Q: The target, an HPt domain-containing protein from Kiritimatiellales, presents a largely helical surface where oily side chains lie among charged ones. How can a nanobody cover the former without paying too much to strip water from the latter?

Target: MSDGGNPREWIAEYIPDLEQRMNAFAVEAMEMDEELKEAFCSELALQSGELEAGLRDNDHERIRRAAHSIKGMGGTIGLPEISVLAEEIGSCVKEGREERCAELARAFIQWSRNYTGQGS

Starting nanobody: EVQLVESGGGLVQPGGSLRLSCAASGRTFLLYEMGWFRQAPGQEREFVALISWYVGSTDYSDSAKGRFTISRDNAKNTVYLQMNSLKPEDTGVYFCAARMLGSGGLYYWGQGTQVTVSS

Predicted complex (target, then binder):
Amino acid sequence: MSDGGNPREWIAEYIPDLEQRMNAFAVEAMEMDEELKEAFCSELALQSGELEAGLRDNDHERIRRAAHSIKGMGGTIGLPEISVLAEEIGSCVKEGREERCAELARAFIQWSRNYTGQGS
Amino acid sequence: EVQLVESGGGLVQPGGSLRLSCAASGRTFLLYEMGWFRQAPGQEREFVALISWYVGSTDYSDSAKGRFTISRDNAKNTVYLQMNSLKPEDTGVYFCAARMLGSGGLYYWGQGTQVTVSS
């Protein structure tokens, strides 16, 4: 499922209209040195942890806040597909679609562990 | 580091409008999210609105939806909160907040600007 590779490919399996939705998060790529990349990885790991804790505690506000932060990060680091995934997580929480929320969130958490582990 | 300076608060009658501004200075290339929280006397600071710096996605509290609009001007490193249909329960100190890359999730805070909605 998620293998730490190209996130666009596996996210498209969950979100068929991914490419259309990515337009809302497409921005010019930020110039990033290694320090800035590490800062992003740290922040991503933090928000992934918040998302995991929110799922564990059934804390919808915590999930929503983590999803919003991740949504803002994805496009900034040249991965607008991550922003779409986070947007869908936020929608699922708002709409009470708990199974889909957990499915998407777990896939993100797994991917983020590989991504941040490779960046450290 | 980043410094945040709010402006635009004041006294207004119920049903009125105010526009808050928050200008960021310092290491602003690290901004990725800005917004507003508020605190009424004797209450906890509460979320009002946030905007993602580059992608422009917005998030609002339930009490702000439909009445408040957050926007940004990236060239000026400034975020705005347009507050319409103000109610006495909107009274409080409004704090500008920012999340910076590498901050570990901590908010940087402005000093606050007072908003008072009273007849």

A: Substitutions in the nanobody let us explore that. All structures and outcomes here are computed, not measured. Numbering runs sequentially along each chain, not by an antibody scheme.

Q: In CDR2, binder Tyr54 rests against target Met30 and Thr76. What does Y54I do?

A: The modelled interaction gets weaker, and no reliable pose emerges. A branched side chain may cover this patch less well than a ring.

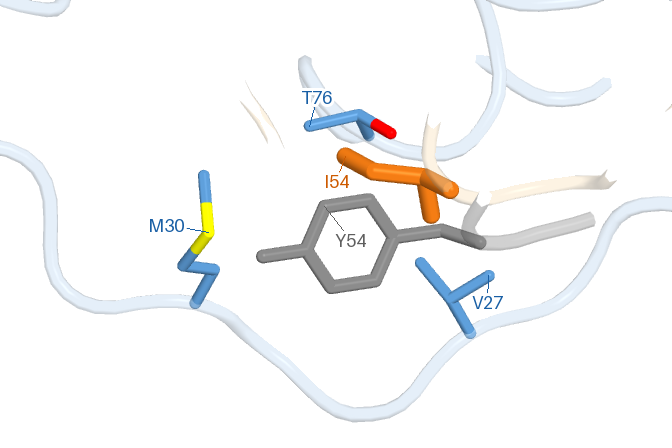
Y54I is shown with the old side chain gray, the new one orange, and target Val27, Met30 and Thr76 blue. These views use one predicted model apiece and draw its polar contacts as dashes; the text follows the consensus of the predictions, so the two can differ.

Q: In CDR3, binder Gly102 grazes target Ala39, Gly105 grazes target Glu43 and Leu46, and Tyr107 grazes target Arg65. What about G102H, G105D and Y107F?

A: The modelled interaction gets much weaker, leaving the pose uncertain. The loop may need glycine's flexibility, but no substitution is isolated.

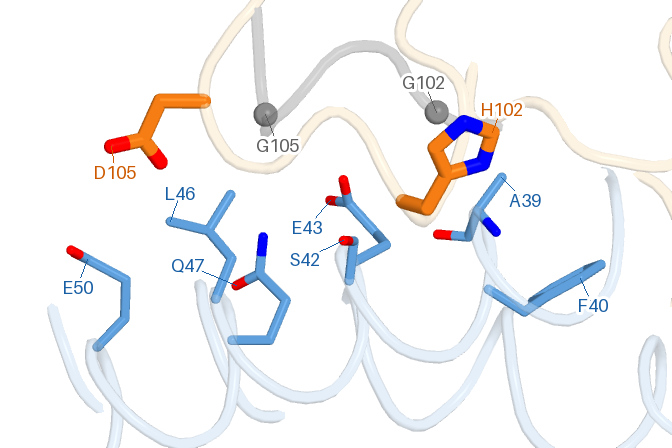
G105D and G102H are overlaid on the earlier pose, near target Ala39, Glu43 and Leu46.

Q: Binder Asp59 in CDR2 forms a salt bridge with target Arg64 and touches target His68. And D59T?

A: Predicted binding weakens, with no dependable pose. Threonine probably gives up the charge pair without enough in return.

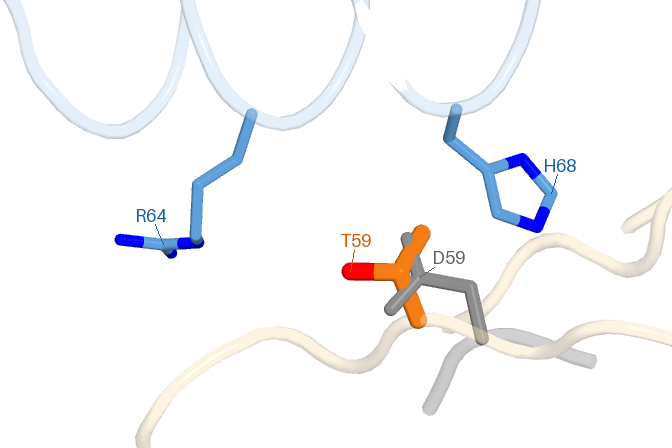
D59T appears beside target Arg64 and His68.

Q: What of S52R in CDR2, with G104L and Y107V? The old residues only brush the target, at His68 and Gly72, Glu43 and Leu46, and Arg65, respectively.

A: The modelled interaction is weaker, and the binder cannot be placed confidently. Crowding where small residues sat is one possibility.

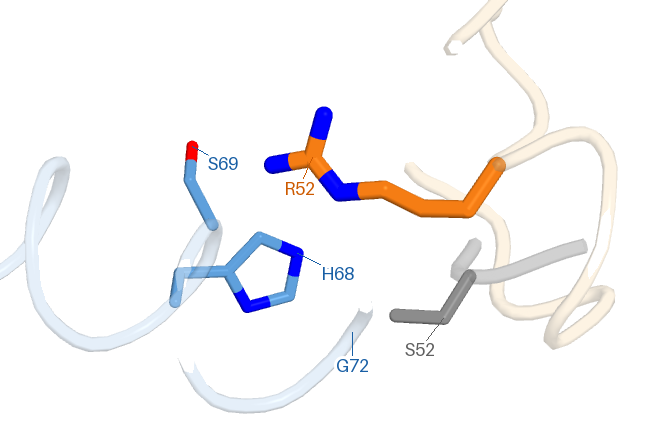
S52R is drawn with target His68, Ser69 and Gly72.

Q: Binder Ser57 in CDR2 meets target Lys71, and binder Leu101 in CDR3 meets target Phe40. How do S57A, L101R and Y107G fare?

A: They weaken the modelled interaction greatly. Without a trustworthy pose, a charge against the target's phenylalanine is only a suspect.

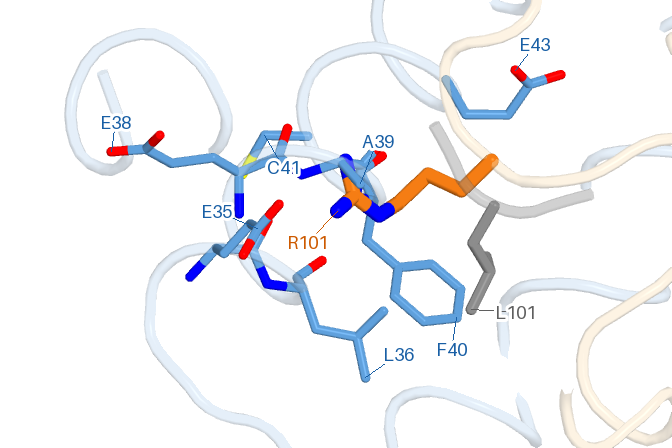
L101R is overlaid on the earlier pose, near target Leu36, Phe40 and Glu43.

Q: In CDR1, binder Phe29 and Leu30 skim target Met30 and Leu36, respectively. Suppose F29L and L30P accompany D59L, which removes the salt bridge?

A: The modelled interaction gets much stronger, making this the best design so far, and all three carry forward. Binder Leu59 lies against target Arg64, Arg65 and His68, and binder Pro30 against target Met30 and Leu36, while binder Leu29 has no steady contact. Framework Phe47 gains target Glu61 and Arg65, and binder Ser52 replaces binder Glu33 in hydrogen bonding to target His68. Broader packing plausibly helps, though this design cannot apportion credit.

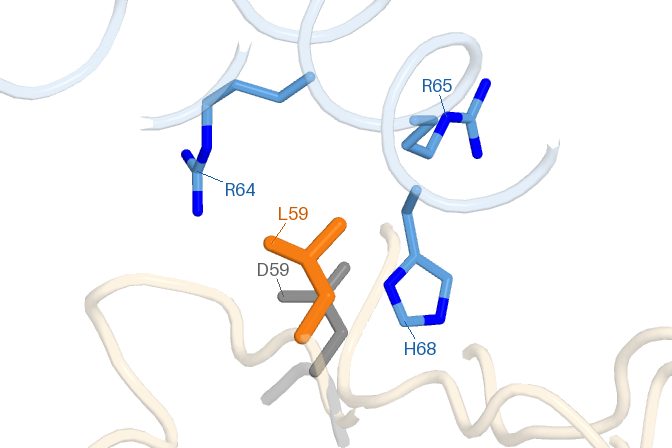
D59L is shown with target Arg64, Arg65 and His68.

Q: Binder Leu101 now touches target Leu36, Phe40, Glu43 and Met73, while binder Ile51 in CDR2 grazes target His68. What follows from I51L, L101F and Y107Q?

A: Predicted strength is about unchanged, so none is kept. Binder Phe101 adds target Thr76, but binder Gln107 has no steady partner and binder Arg99 loses its hydrogen bond to target Ser69. Gains and losses may cancel.

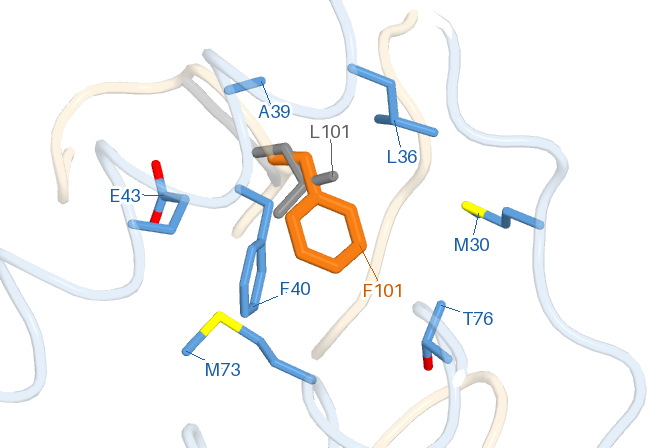
L101F appears among target Leu36, Phe40, Met73 and Thr76.

Q: Binder Tyr32 in CDR1 hydrogen bonds to target Glu43 and also contacts target Ser69 and Met73. What does Y32R do?

A: The modelled interaction becomes far weaker. Arginine touches target Glu43 and Met73 but forms no salt bridge, and binder Glu33 and Ser52 lose hydrogen bonds. Its charge may be partly buried without compensation.

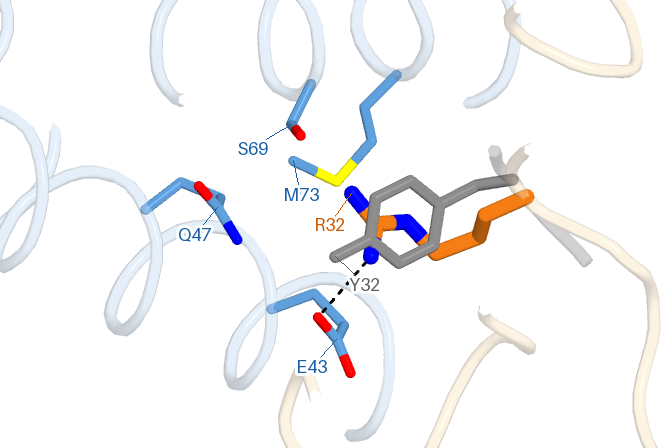
Y32R is drawn beside target Glu43, Ser69 and Met73.

Q: Consider Y54N, S57W and G104H. The tyrosine covers target Met30 and Thr76, the serine meets target Lys71, and the glycine has a backbone hydrogen bond with target Glu43.

A: Predicted binding weakens sharply. Binder Asn54 touches target Val27 and hydrogen bonds to target Thr76, binder Trp57 adds target Phe25, and binder His104 adds a hydrogen bond to target Ser42. Uncovering target Met30 might outweigh these gains, though the effects are entangled.

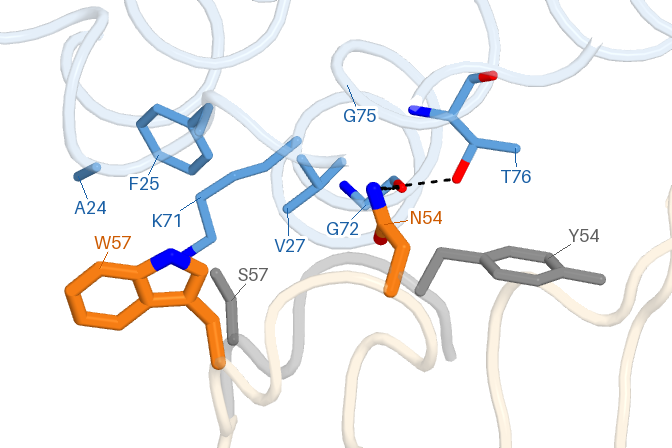
Y54N and S57W appear with target Phe25, Val27, Lys71 and Thr76.

Q: Binder Leu59 spans target Arg64, Arg65 and His68. What if L59D restores aspartate?

A: The modelled interaction gets weaker. The salt bridge with target Arg64 returns, but this position and framework Phe37 both lose target Arg65. Leucine apparently gains more by lying along the arginines' hydrocarbon stems than aspartate gains by pairing charges.

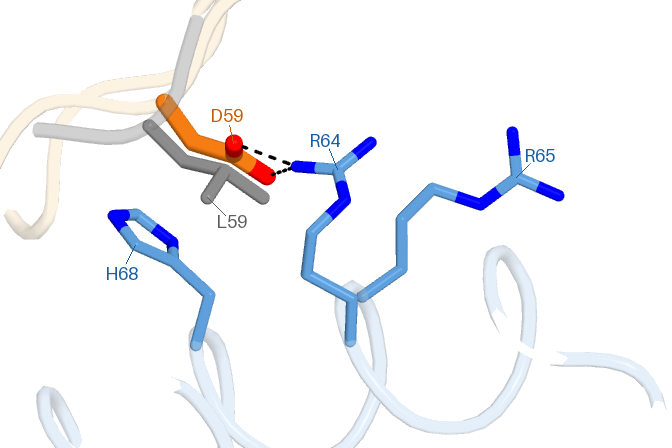
L59D is shown against target Arg64, Arg65 and His68.

Q: And S52T, L59G and L101G? The serine hydrogen bonds to target His68, and the leucines cover the target's arginines and Phe40 patch.

A: A much weaker modelled interaction results, with no clear pose. Removing both leucine side chains probably costs packing, although threonine could contribute.

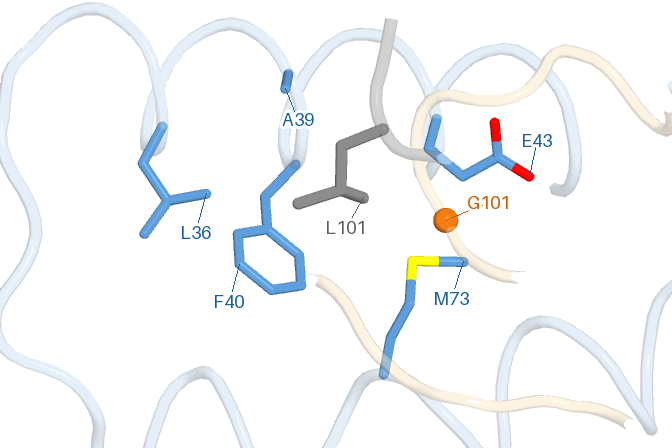
L101G is drawn with target Leu36, Phe40 and Met73.

Q: Binder Leu29 lacks a steady partner, Tyr54 covers target Met30 and Thr76, and neighboring Val55 touches target Phe25. What about L29S, Y54F and V55I?

A: The modelled interaction gets stronger, and all three join the best design so far. Binder Phe54 adds target Phe40, and binder Ile55 adds target Lys71 and Gly72, although some contacts elsewhere lapse, including binder Ser52's hydrogen bond to target His68. Fuller nonpolar coverage is a likely reason, with individual credit unresolved.

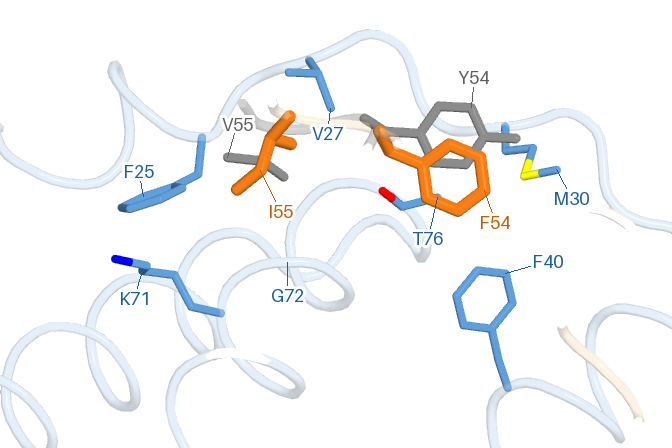
Y54F and V55I appear among target Phe25, Met30, Phe40 and Lys71.

Q: Binder Glu33 in CDR1 and Arg99 in CDR3 hydrogen bond to target Ser69, and the arginine pairs with target Glu43. Binder Leu50 in CDR2 brushes target Arg65 and His68. How do E33F, L50I and R99P fare?

A: Predicted binding is far weaker and the pose unresolved. Lost polar partners or a proline-distorted loop could be responsible.

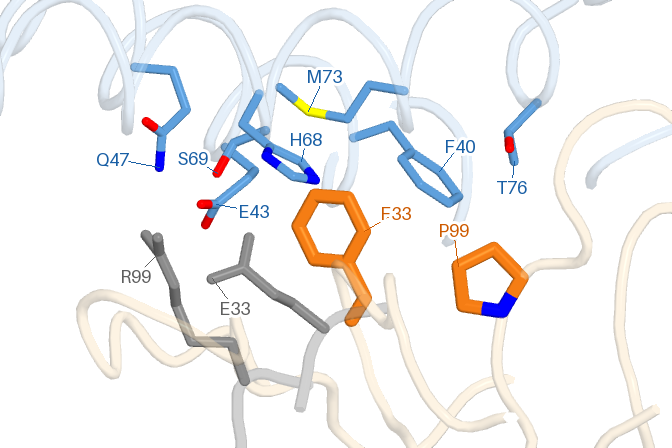
E33F and R99P are shown near target Glu43, His68 and Ser69.

Q: What about L50I alone, at that glancing contact?

A: The modelled interaction holds about steady, and the substitution is not retained. Isoleucine settles against target His68. Its neutrality points toward E33F, R99P or both in the preceding loss.

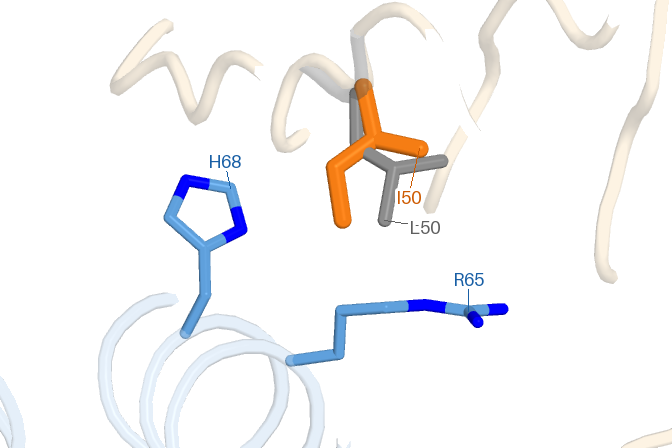
L50I is drawn beside target Arg65 and His68.

Q: In the best design so far, binder Leu101 rests on target Phe40. Does L101M matter?

A: Predicted strength hardly changes, so leucine stays. Methionine also reaches target Met73, while framework Phe37 loses target Arg65. The position seems to accept several sizable hydrophobic residues.

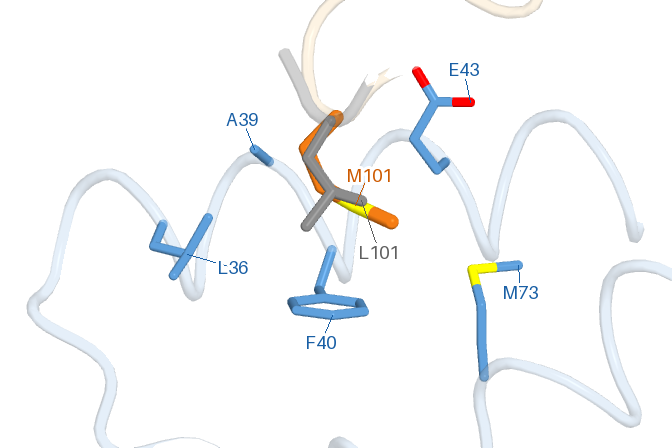
L101M appears with target Phe40 and Met73.

Q: Binder Tyr32 still touches and hydrogen bonds to target Glu43. What happens with Y32L?

A: The modelled interaction strengthens, and this becomes the best design so far. Leucine touches target Glu43 without the hydrogen bond, binder Leu101 gains target Ala39, and binder Glu33 loses its bond to target Ser69. A smaller nonpolar residue may let neighboring loops settle better.

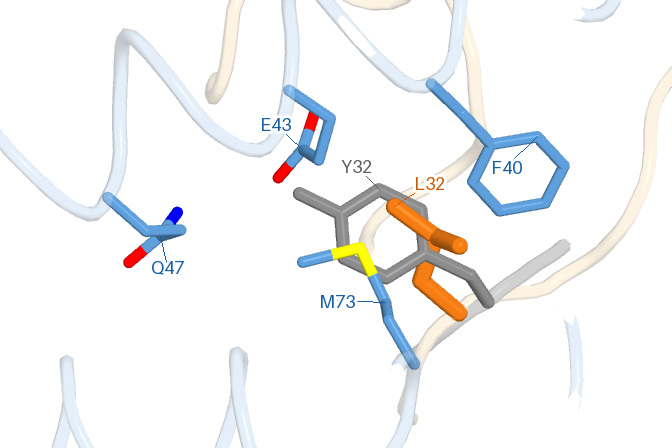
Y32L is shown near target Phe40, Glu43 and Met73.

Q: What of L32I, R99T and Y107I? The leucine touches target Glu43, the arginine bonds to target Glu43 and Ser69, and the tyrosine skims target Arg65.

A: Together they weaken the modelled interaction. Binder Ile32 keeps its contact, but Thr99 and Ile107 find no steady target partner. The missing salt bridge is a plausible cause, despite binder Glu33 gaining hydrogen bonds to target His68 and Ser69.

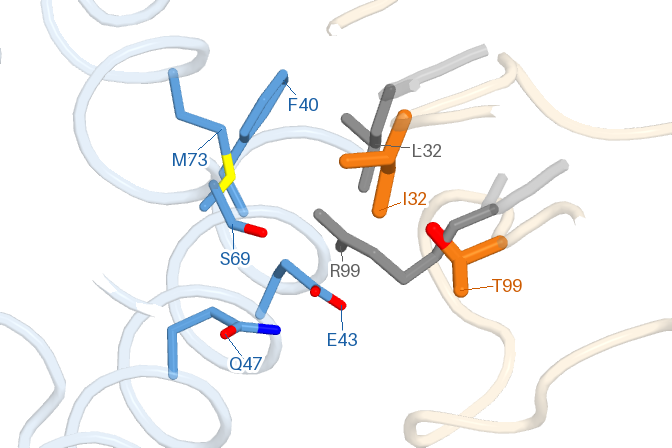
L32I and R99T are drawn with target Glu43 and Ser69.

Q: Binder Ser57 now hydrogen bonds to target His68, Leu59 covers the target's arginines, and Leu101 meets target Ala39 and Phe40. And S57R, L59D and L101R?

A: The modelled interaction gets much weaker, with no credible pose. L59D is already unfavorable alone, and the new arginines may further disrupt bonding and packing.

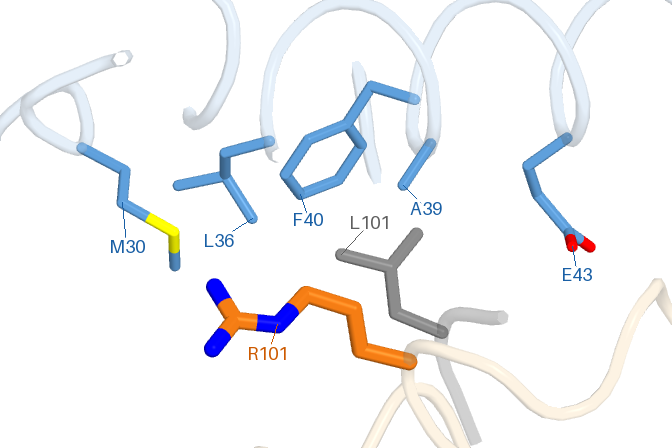
L101R is overlaid on the earlier pose, beside target Ala39 and Phe40.

Q: Binder Leu32 sits against target Glu43. What does L32F do?

A: Predicted binding gets weaker. The ring adds target Ser69 and Met73, but binder Ser57 loses its hydrogen bonds to target His68, and binder Leu101 loses target Ala39. Extra bulk here may shift the other loops.

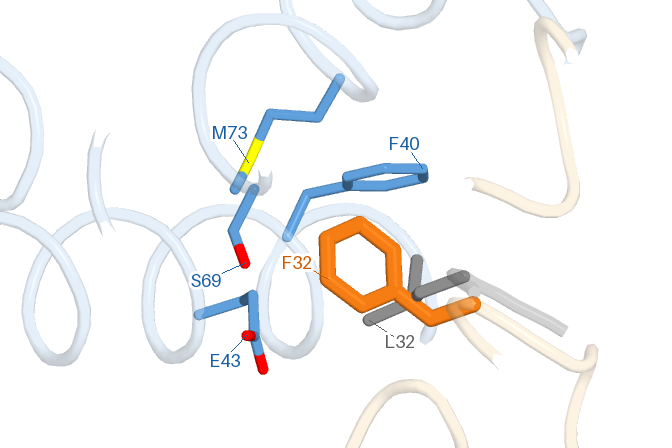
L32F appears beside target Glu43, Ser69 and Met73.

Q: Which design is best overall?

A: The one carrying F29S, L30P, Y32L, Y54F, V55I and D59L. Its modelled interaction is much stronger than the starting design's, and its interface is confidently predicted.

Final nanobody: EVQLVESGGGLVQPGGSLRLSCAASGRTSPLLEMGWFRQAPGQEREFVALISWFIGSTLYSDSAKGRFTISRDNAKNTVYLQMNSLKPEDTGVYFCAARMLGSGGLYYWGQGTQVTVSS

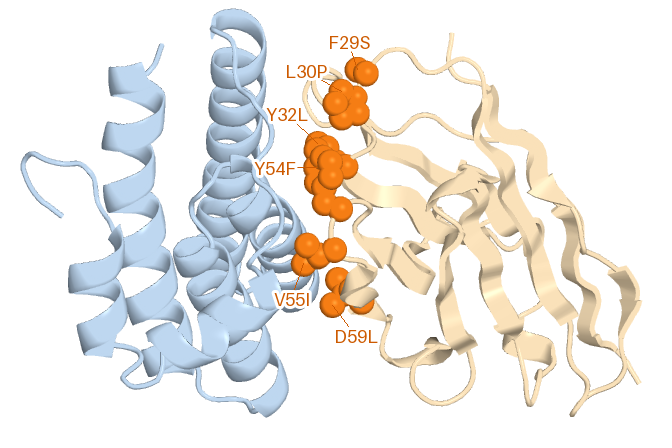
The final complex shows the target pale blue, the binder pale orange, and side chains that differ from the start as orange spheres.

Q: What does this target want from a binder?

A: The predictions favor nonpolar packing around a few polar anchors. In CDR2, that means an aromatic residue at 54 over target Met30, Phe40 and Thr76, an aliphatic one at 55 by target Phe25, and leucine at 59 along target Arg64, Arg65 and His68, supported by framework Phe37 and Phe47. Binder position 32 does best with leucine, and 101 accepts leucine, methionine or probably phenylalanine against target Phe40. The likely anchors are binder Arg99, with target Glu43 and Ser69, and binder Ser57, with target His68, while framework Tyr60 and Asp62 bond to target Arg64.

On the binder, the predictions disfavor arginine or rings at 32, isoleucine at 54, and aspartate or threonine at 59. Less certainly, because those substitutions come in groups, they argue against replacing Arg99, enlarging the CDR3 glycines, or putting arginine or glycine at 101.